# Replacements in a nanobody directed at NrdR

The target is the bacterial transcriptional repressor NrdR.

Target sequence: MRCPHCQSEKNTKVIDTTHDSRGGIRRRRECKKCGKRFSTNERAILAPPIVIKEDGTREAFDREKLMRGLRLACVKRPVSAADLDRIAGEIEANLQQRGKAEVSSRVIGDLVIAGLKEIDHIAYIRFALVYLGLDDLQSIRSELDRLMES

Starting nanobody, numbered sequentially along the chain: QVQLQESGGGLVQPGGSLRLSCAASGFTIDDRAMGWFRQAPGKEREFVAASDNLFGFTNYADSVKGRFTISTDNAKNTVYLQMNSLNSGDTAVYYCAASEDALQLLSLPEVYGYWGQGTQVTVSS

Backbone model:
Amino acid sequence: MRCPHCQSEKNTKVIDTTHDSRGGIRRRRECKKCGKRFSTNERAILAPPIVIKEDGTREAFDREKLMRGLRLACVKRPVSAADLDRIAGEIEANLQQRGKAEVSSRVIGDLVIAGLKEIDHIAYIRFALVYLGLDDLQSIRSELDRLMES
Amino acid sequence: QVQLQESGGGLVQPGGSLRLSCAASGFTIDDRAMGWFRQAPGKEREFVAASDNLFGFTNYADSVKGRFTISTDNAKNTVYLQMNSLNSGDTAVYYCAASEDALQLLSLPEVYGYWGQGTQVTVSS
Repeated sequence: MRCPHCQSEKNTKVIDTTHDSRGGIRRRRECKKCGKRFSTNERAILAPPIVIKEDGTREAFDREKLMRGLRLACVKRPVSAADLDRIAGEIEANLQQRGKAEVSSRVIGDLVIAGLKEIDHIAYIRFALVYLGLDDLQSIRSELDRLMES
Repeated sequence: QVQLQESGGGLVQPGGSLRLSCAASGFTIDDRAMGWFRQAPGKEREFVAASDNLFGFTNYADSVKGRFTISTDNAKNTVYLQMNSLNSGDTAVYYCAASEDALQLLSLPEVYGYWGQGTQVTVSS
């Protein structure tokens, strides 16, 4: 590691290590050349999976794009920003646990609809109309019946 | 200024293929629904295919499923319709359409606020 004080490379030692509150590692380091101390933070860097859309196009998973979609589904609903942020975080965690470099947009849609069902049934129905293609009264009625059968 | 410009129409024999393009200007297609509709003479405009570019959902009219494929290229700000196995029932003016927002009922023309001028597709022997 390069010393930020004297720019000496590979000439530092770790003198303390602590776990930070967000799951990273904070290390106190001392330069062997100049004797000055500094701190570093270490965090896992996870490559986002590639999302394969239904038209075959590919894009990297983007949390902010997911958040825009969640906000749109919940327009005028009493759903907190914290609840939406939690759903987005749970979706990211699920994608990481899958461990795949690529994921279909359908997997993300399934996770979104499951998360909305837990938070707000109206937002769930709004998303289901589009995602499940519910475009007649009978299919809408069937989905409402399923939602109410818990 | 929002504009949609269709291209790629023309005359084709039954069983042939065409690829329509719709270039968007004045906005990006990234967070919108993009759709294709068609209108034959004396008939109402009907839904053909659409894509929701936020989540990547697609929807197709039953009459074109398996023969037509919608796709997008966000870098070129363009949506495409690949039309295979064409028959005389596919003869129409094809229109590109865009919504203001994603998460729309893709088959409903009322959700699309912007429309192209159309491109003619004619299927005849």

All structures and binding outcomes here are computed predictions, not measurements.

## Asp30 to Leu and Leu54 to Phe

The binder's Asp30, in CDR1, has no steady contact, while Leu54, in CDR2, rests on target Lys65 and Gly69. With these replacements, the interface is predicted to weaken. Phe54 lies against target Arg68 and Gly69, and binder Phe57 loses target Val130, so the larger ring may displace the loop.

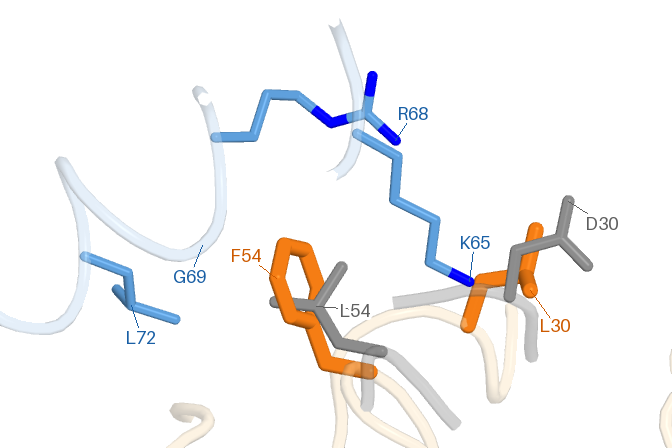
Leu54 to Phe and Asp30 to Leu, with old side chains gray, new ones orange, and target Lys65, Arg68, Gly69 and Leu72 blue. Only one of the repeated predictions is pictured each time, with dashes for its possible hydrogen bonds; the discussion ignores those that don't recur across predictions.

## Phe57 to Leu and Leu105 to Phe

In CDR2, Phe57 covers target Phe127, Val130 and Tyr131; in CDR3, Leu105 meets target Leu129. For this candidate, predicted binding strength shrinks. Phe105 keeps its partner, but Leu57 retains only Tyr131, which suggests that leucine is too small for this hydrophobic patch.

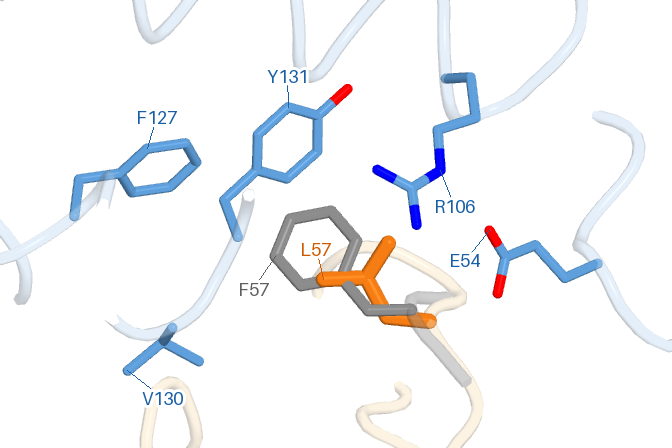
Phe57 to Leu, with target Phe127, Val130 and Tyr131.

## Leu54 to Ser and Gly56 to Arg

Binder Leu54 sits on target Lys65 and Gly69, and Gly56 grazes target Lys53 and Glu54. In modelled binding, the candidate falls far short of the parent sequence, the best design so far. No reliable pose emerges, so I can only suspect lost packing and repulsion between arginine and the target's lysines.

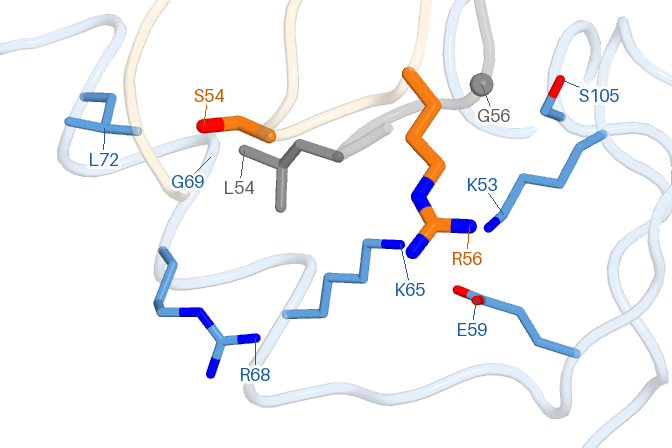
Gly56 to Arg and Leu54 to Ser, with target Lys53, Lys65 and Gly69.

## Leu54 to Val and Thr58 to Asn

Binder Leu54 leans on the target helix at Lys65 and Gly69, while Thr58 hydrogen-bonds to target Glu54 through both backbone and side chain. The predicted result for binding is a loss against the parent sequence. Val54 hardly reaches the helix and Asn58 keeps only the backbone bond, losses that apparently outweigh new contacts elsewhere.

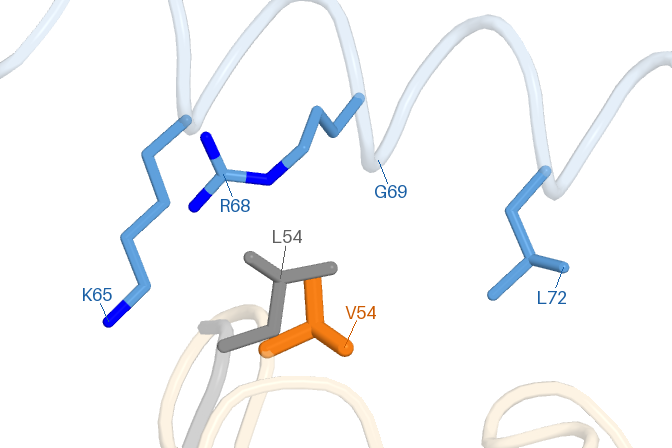
Leu54 to Val, with target Lys65, Arg68, Gly69 and Leu72.

## Leu54 to Lys and Leu105 to Val

These binder leucines touch separate helices, the first at target Lys65 and Gly69, the second at target Leu129. The computed verdict is greatly weakened binding. There is no trustworthy pose to inspect, but a lysine beside target Lys65 and Arg68 would plausibly be repelled.

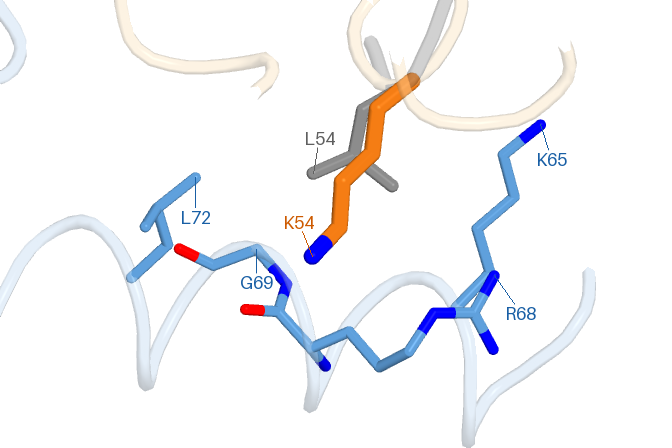
Leu54 to Lys, laid onto the parent's pose, with target Lys65 and Arg68.

## Gly56 to Glu and Leu105 to Met

Binder Gly56 only brushes target Lys53 and Glu54, and Leu105 contacts target Leu129. Under these replacements the interface is expected to strengthen, and the candidate becomes the parent sequence. Glu56 forms salt bridges with target Lys53 and Lys65, despite the nearby target Glu59, while Met105 reaches target Val130 and Asp135. Either charge pairing or methionine's flexible reach could be responsible.

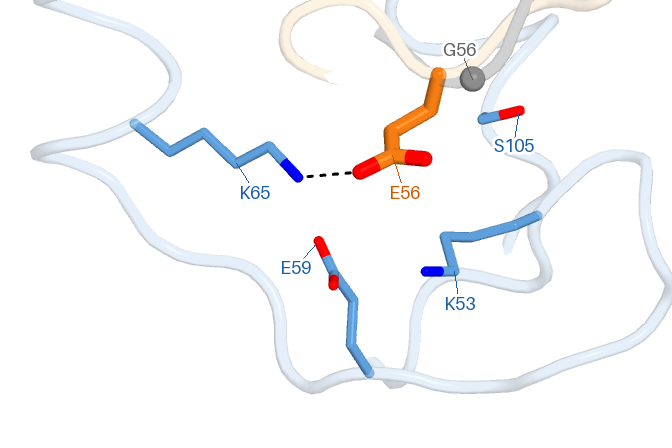
Gly56 to Glu, with target Lys53, Glu59, Lys65 and Ser105.

## Met34 to Ser and Asp52 to Phe

Neither Met34 in CDR1 nor Asp52 in CDR2 touches the target steadily. Predicted binding strength stays about level, so the parent sequence stands. Phe52 finds target Leu72 and Val130, but the pose shifts and binder Asn53 loses its hydrogen bond to target Lys65. Gains and losses may cancel.

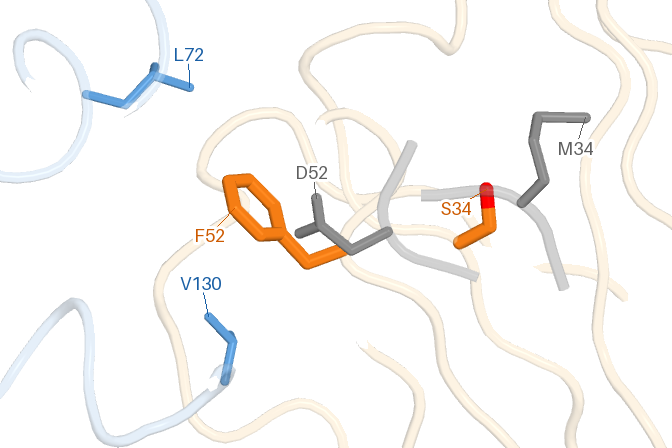
Asp52 to Phe and Met34 to Ser, with target Leu72 and Val130.

## Asp52 to Phe and Glu56 to Gly

Binder Asp52 lacks a steady partner, whereas Glu56 bridges target Lys53 and Lys65. This candidate outperforms the parent sequence in predicted binding and takes its place. The pose shifts, Phe52 again covers target Leu72 and Val130, and binder Phe55 gains target Leu66. Gly56 gives up the salt bridges, but its flexibility may help the loop settle around the new ring.

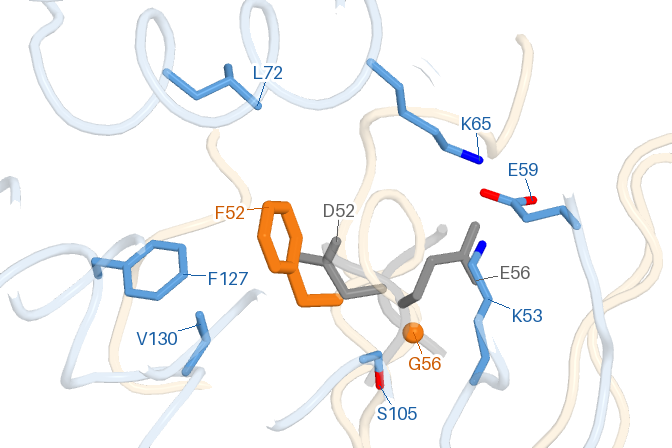
Glu56 to Gly and Asp52 to Phe, with target Lys53, Lys65, Leu72 and Val130.

## Phe55 to Tyr and Thr58 to Ile

Binder Phe55 nestles among target Leu66, Gly69 and Phe127, and Thr58 hydrogen-bonds to target Glu54. For binding, the prediction is a loss relative to the parent sequence. Tyr55 keeps the packing and bonds to the backbone of Leu66, while Ile58 forfeits the side-chain hydrogen bond. Burying one hydroxyl or removing the other could be the cost.

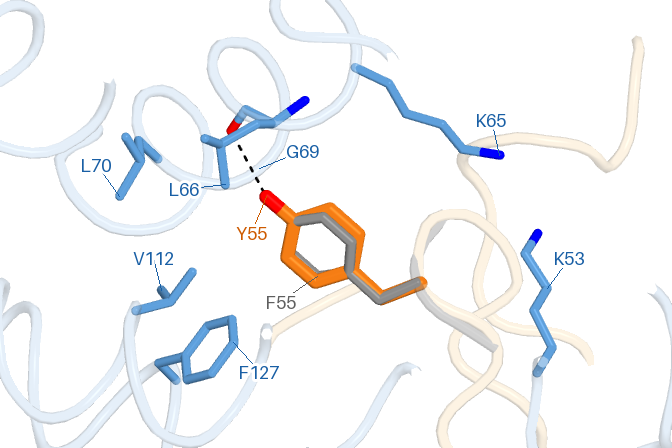
Phe55 to Tyr, with target Leu66, Gly69 and Phe127.

## Asp101 to Gly and Leu103 to Asp

In CDR3, Asp101 pairs with target Arg126, and Leu103 fits against target Leu72, Ala73, Arg126 and Val130. The modelled call is much weaker binding. Gly101 has no lasting contact, and Asp103 takes over the salt bridge but none of the leucine's packing. A relocated charge pair seems a poor exchange for that nonpolar contact.

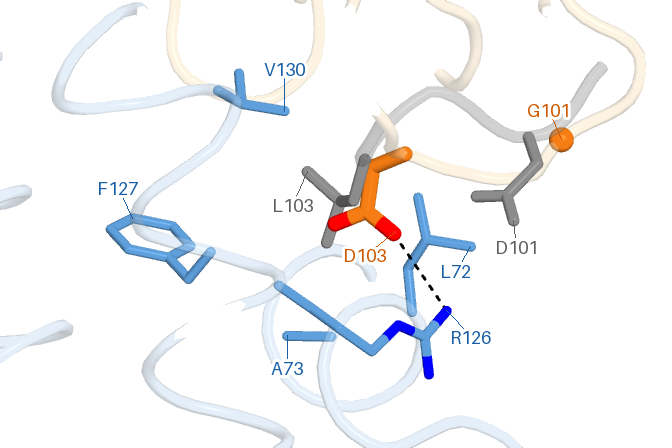
Leu103 to Asp and Asp101 to Gly, with target Leu72, Ala73, Arg126 and Val130.

## Leu54 to Ile and Asp101 to Glu

Binder Leu54 now lies along target Lys65 and Arg68, and Asp101 holds target Arg126. With these replacements, the interface is predicted to weaken. Ile54 touches more of the helix, but Glu101 loses the salt bridge and binder Leu103 leaves target Leu72. The acid's length therefore seems to matter, though isoleucine's branching may also contribute.

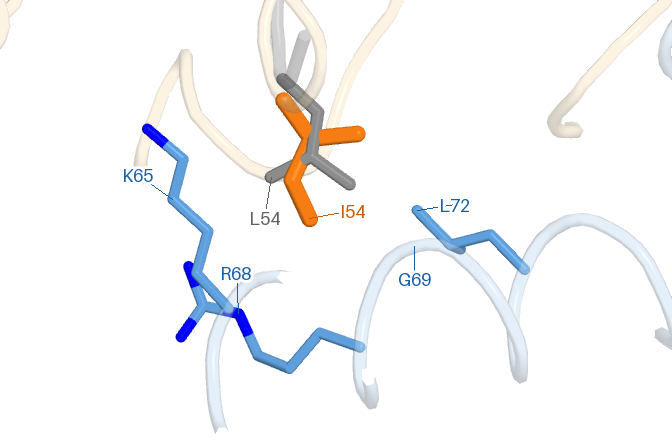
Leu54 to Ile, with target Lys65, Arg68, Gly69 and Leu72.

## Asp30 to Glu and Met34 to Ser

Binder Asp30 just skims target Arg68, and Met34 has no regular partner on the target. Computed binding strength grows, and both replacements enter the parent sequence. Glu30 forms salt bridges with target Lys65 and Arg68, while Ser34 stays off the interface. Glutamate's extra methylene probably brings the charge within reach, although an indirect effect of the serine cannot be excluded.

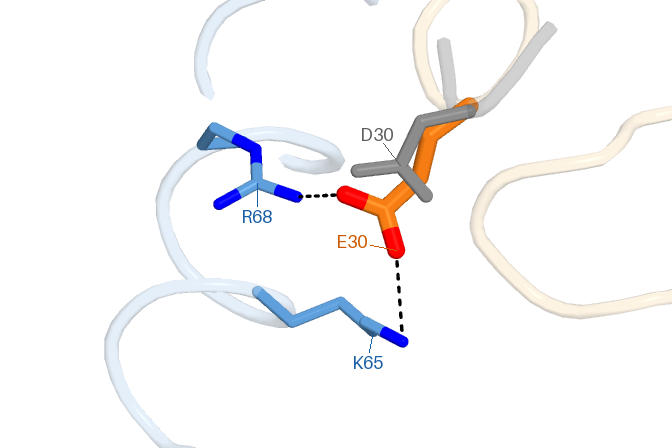
Asp30 to Glu, with target Lys65 and Arg68.

## Gly56 to Arg and Leu103 to Val

Binder Gly56 passes lightly by target Lys53 and Glu54, while Leu103 contacts target Leu72, Ala73, Arg126, Phe127 and Val130. The candidate trails the parent sequence by a wide margin in predicted binding. Arg56 finds a salt bridge with target Asp55, but Val103 no longer reaches Phe127 or Val130. The shorter side chain is a likely cause, though arginine at 56 has accompanied a large loss before.

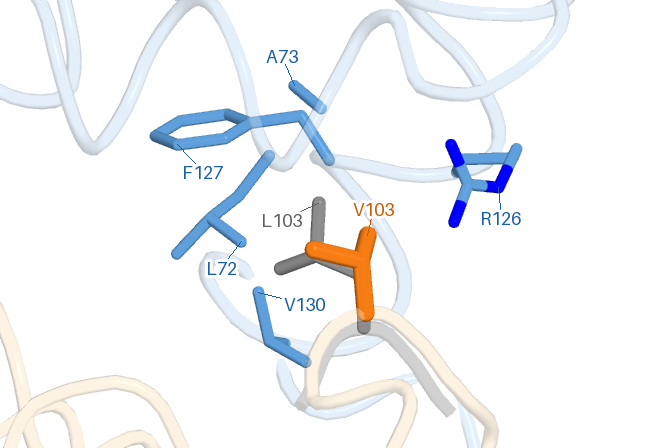
Leu103 to Val, with target Leu72, Ala73, Arg126, Phe127 and Val130.

## Phe52 to Gly and Phe55 to Tyr

Binder Phe52 covers target Leu72 and Val130, and Phe55 sits among target Lys65, Leu66, Gly69 and Phe127. The expected result is a large loss of binding. Gly52 scarcely meets Val130, and Tyr55 moves away from Phe127 toward target Val51, Lys53 and Ile108. Since tyrosine stays put in the earlier candidate that keeps Phe52, that ring may help organize the loop.

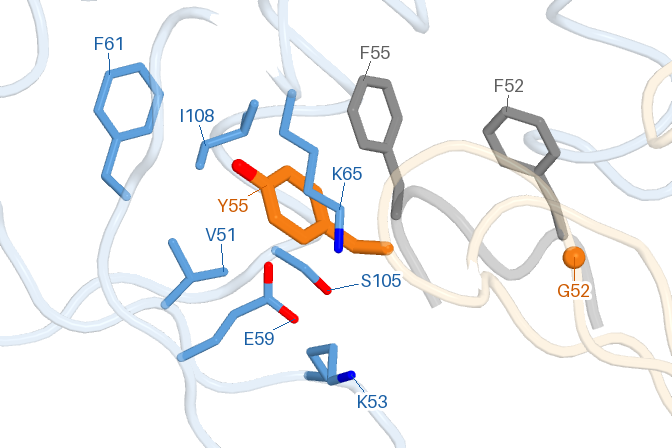
Phe55 to Tyr and Phe52 to Gly, with target Val51, Lys53, Lys65 and Ile108.

## Phe55 to Gln and Ser107 to Gly

Binder Phe55 spans from the target's Lys65 helix to its Phe127, while Ser107 in CDR3 grazes target Asp135. The computed verdict is sharply weakened binding. Gln55 makes only a hydrogen bond to the Lys65 backbone, and Gly107 has no steady contact. With the serine so peripheral, I suspect the missing aromatic packing.

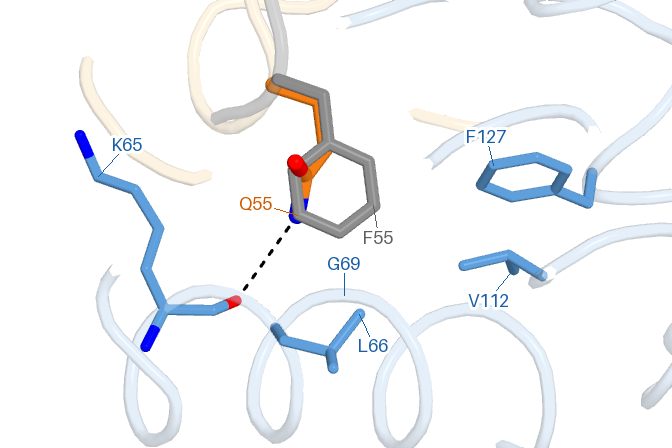
Phe55 to Gln, with target Lys65, Leu66, Gly69 and Phe127.

## Phe52 to Leu and Phe57 to Leu

Binder Phe52 rests on target Leu72 and Val130, and Phe57 on target Ser105, Gly109, Phe127 and Tyr131. Under these replacements, the interface is predicted to become far weaker. Leu52 loses Leu72, Leu57 trades Gly109 and Phe127 for target Glu54 and Arg106, and binder Asp101 loses its salt bridge. Hydrophobicity alone seems insufficient without the breadth of the rings.

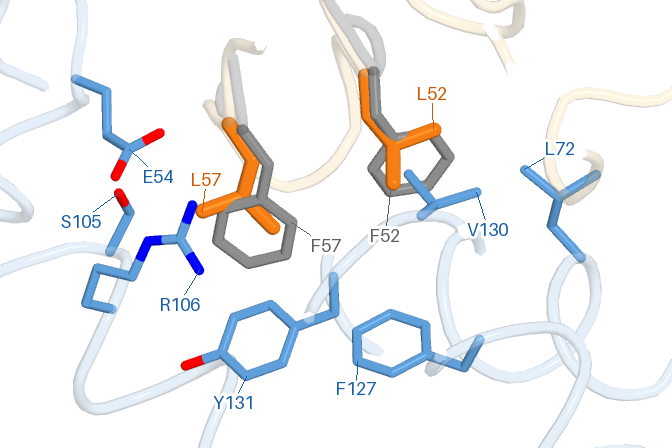
Phe57 to Leu and Phe52 to Leu, with target Leu72, Phe127, Val130 and Tyr131.

## Gly56 to Gln and Leu103 to Asp

Binder Gly56 makes only glancing contact with target Lys53 and Glu54, while Leu103 occupies the patch around target Leu72, Phe127 and Val130. Modelled binding strength drops steeply. No dependable pose is available to explain it, but a charge on this largely nonpolar patch is again a plausible cause.

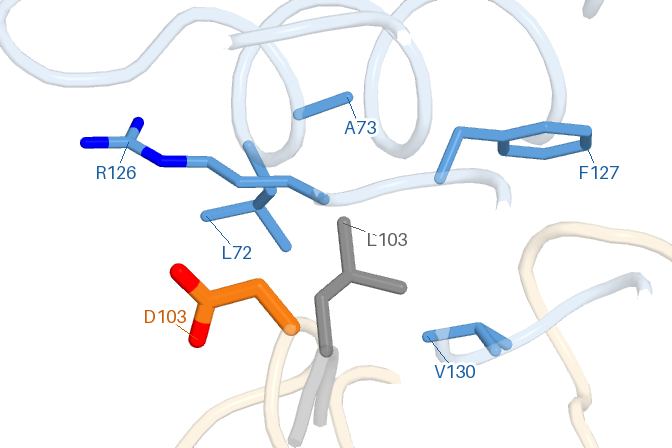
Leu103 to Asp, with target Leu72, Ala73, Arg126, Phe127 and Val130.

## What NrdR wants from a binder

The best design is the candidate that adds Asp30 to Glu and Met34 to Ser to the inherited Asp52 to Phe and Leu105 to Met. It is predicted to bind far better than the start, with a confidently modelled interface.

Final sequence: QVQLQESGGGLVQPGGSLRLSCAASGFTIEDRASGWFRQAPGKEREFVAASFNLFGFTNYADSVKGRFTISTDNAKNTVYLQMNSLNSGDTAVYYCAASEDALQMLSLPEVYGYWGQGTQVTVSS

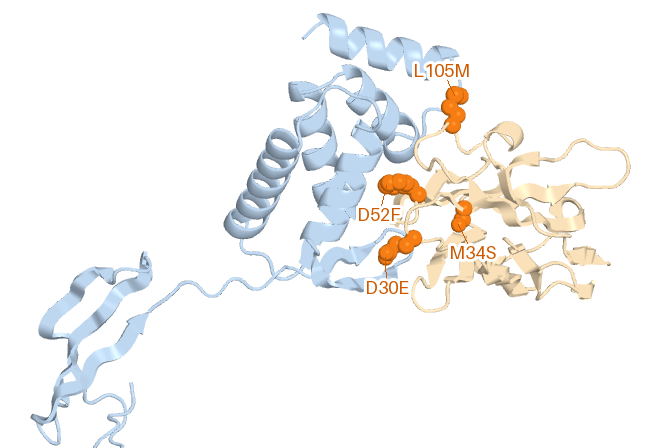
The final complex, with the target pale blue, the binder pale orange, and side chains that differ from the start as orange spheres.

The predictions favor a hydrophobic core against the target helices bearing Leu72 and Phe127: phenylalanines at binder positions 52, 55 and 57, and leucines at 54 and 103. Binder Met105 extends this surface to target Leu129 and Ile140.

Around that core, they favor acids of suitable length, with binder Glu30 reaching target Lys65 and Arg68, Asp31 pairing with target Arg68, and Asp101 with target Arg126. Binder Thr58 supplies a hydroxyl for target Glu54. Position 56 ends as glycine, although glutamate there accompanies a predicted gain before Phe52 arrives.

Because the replacements come in pairs, individual blame remains an inference. Still, the predictions argue against shrinking the core residues or making them polar, reshaping Leu54, lengthening Asp101, and placing positive charge at binder position 54 or 56, beside the target's lysines.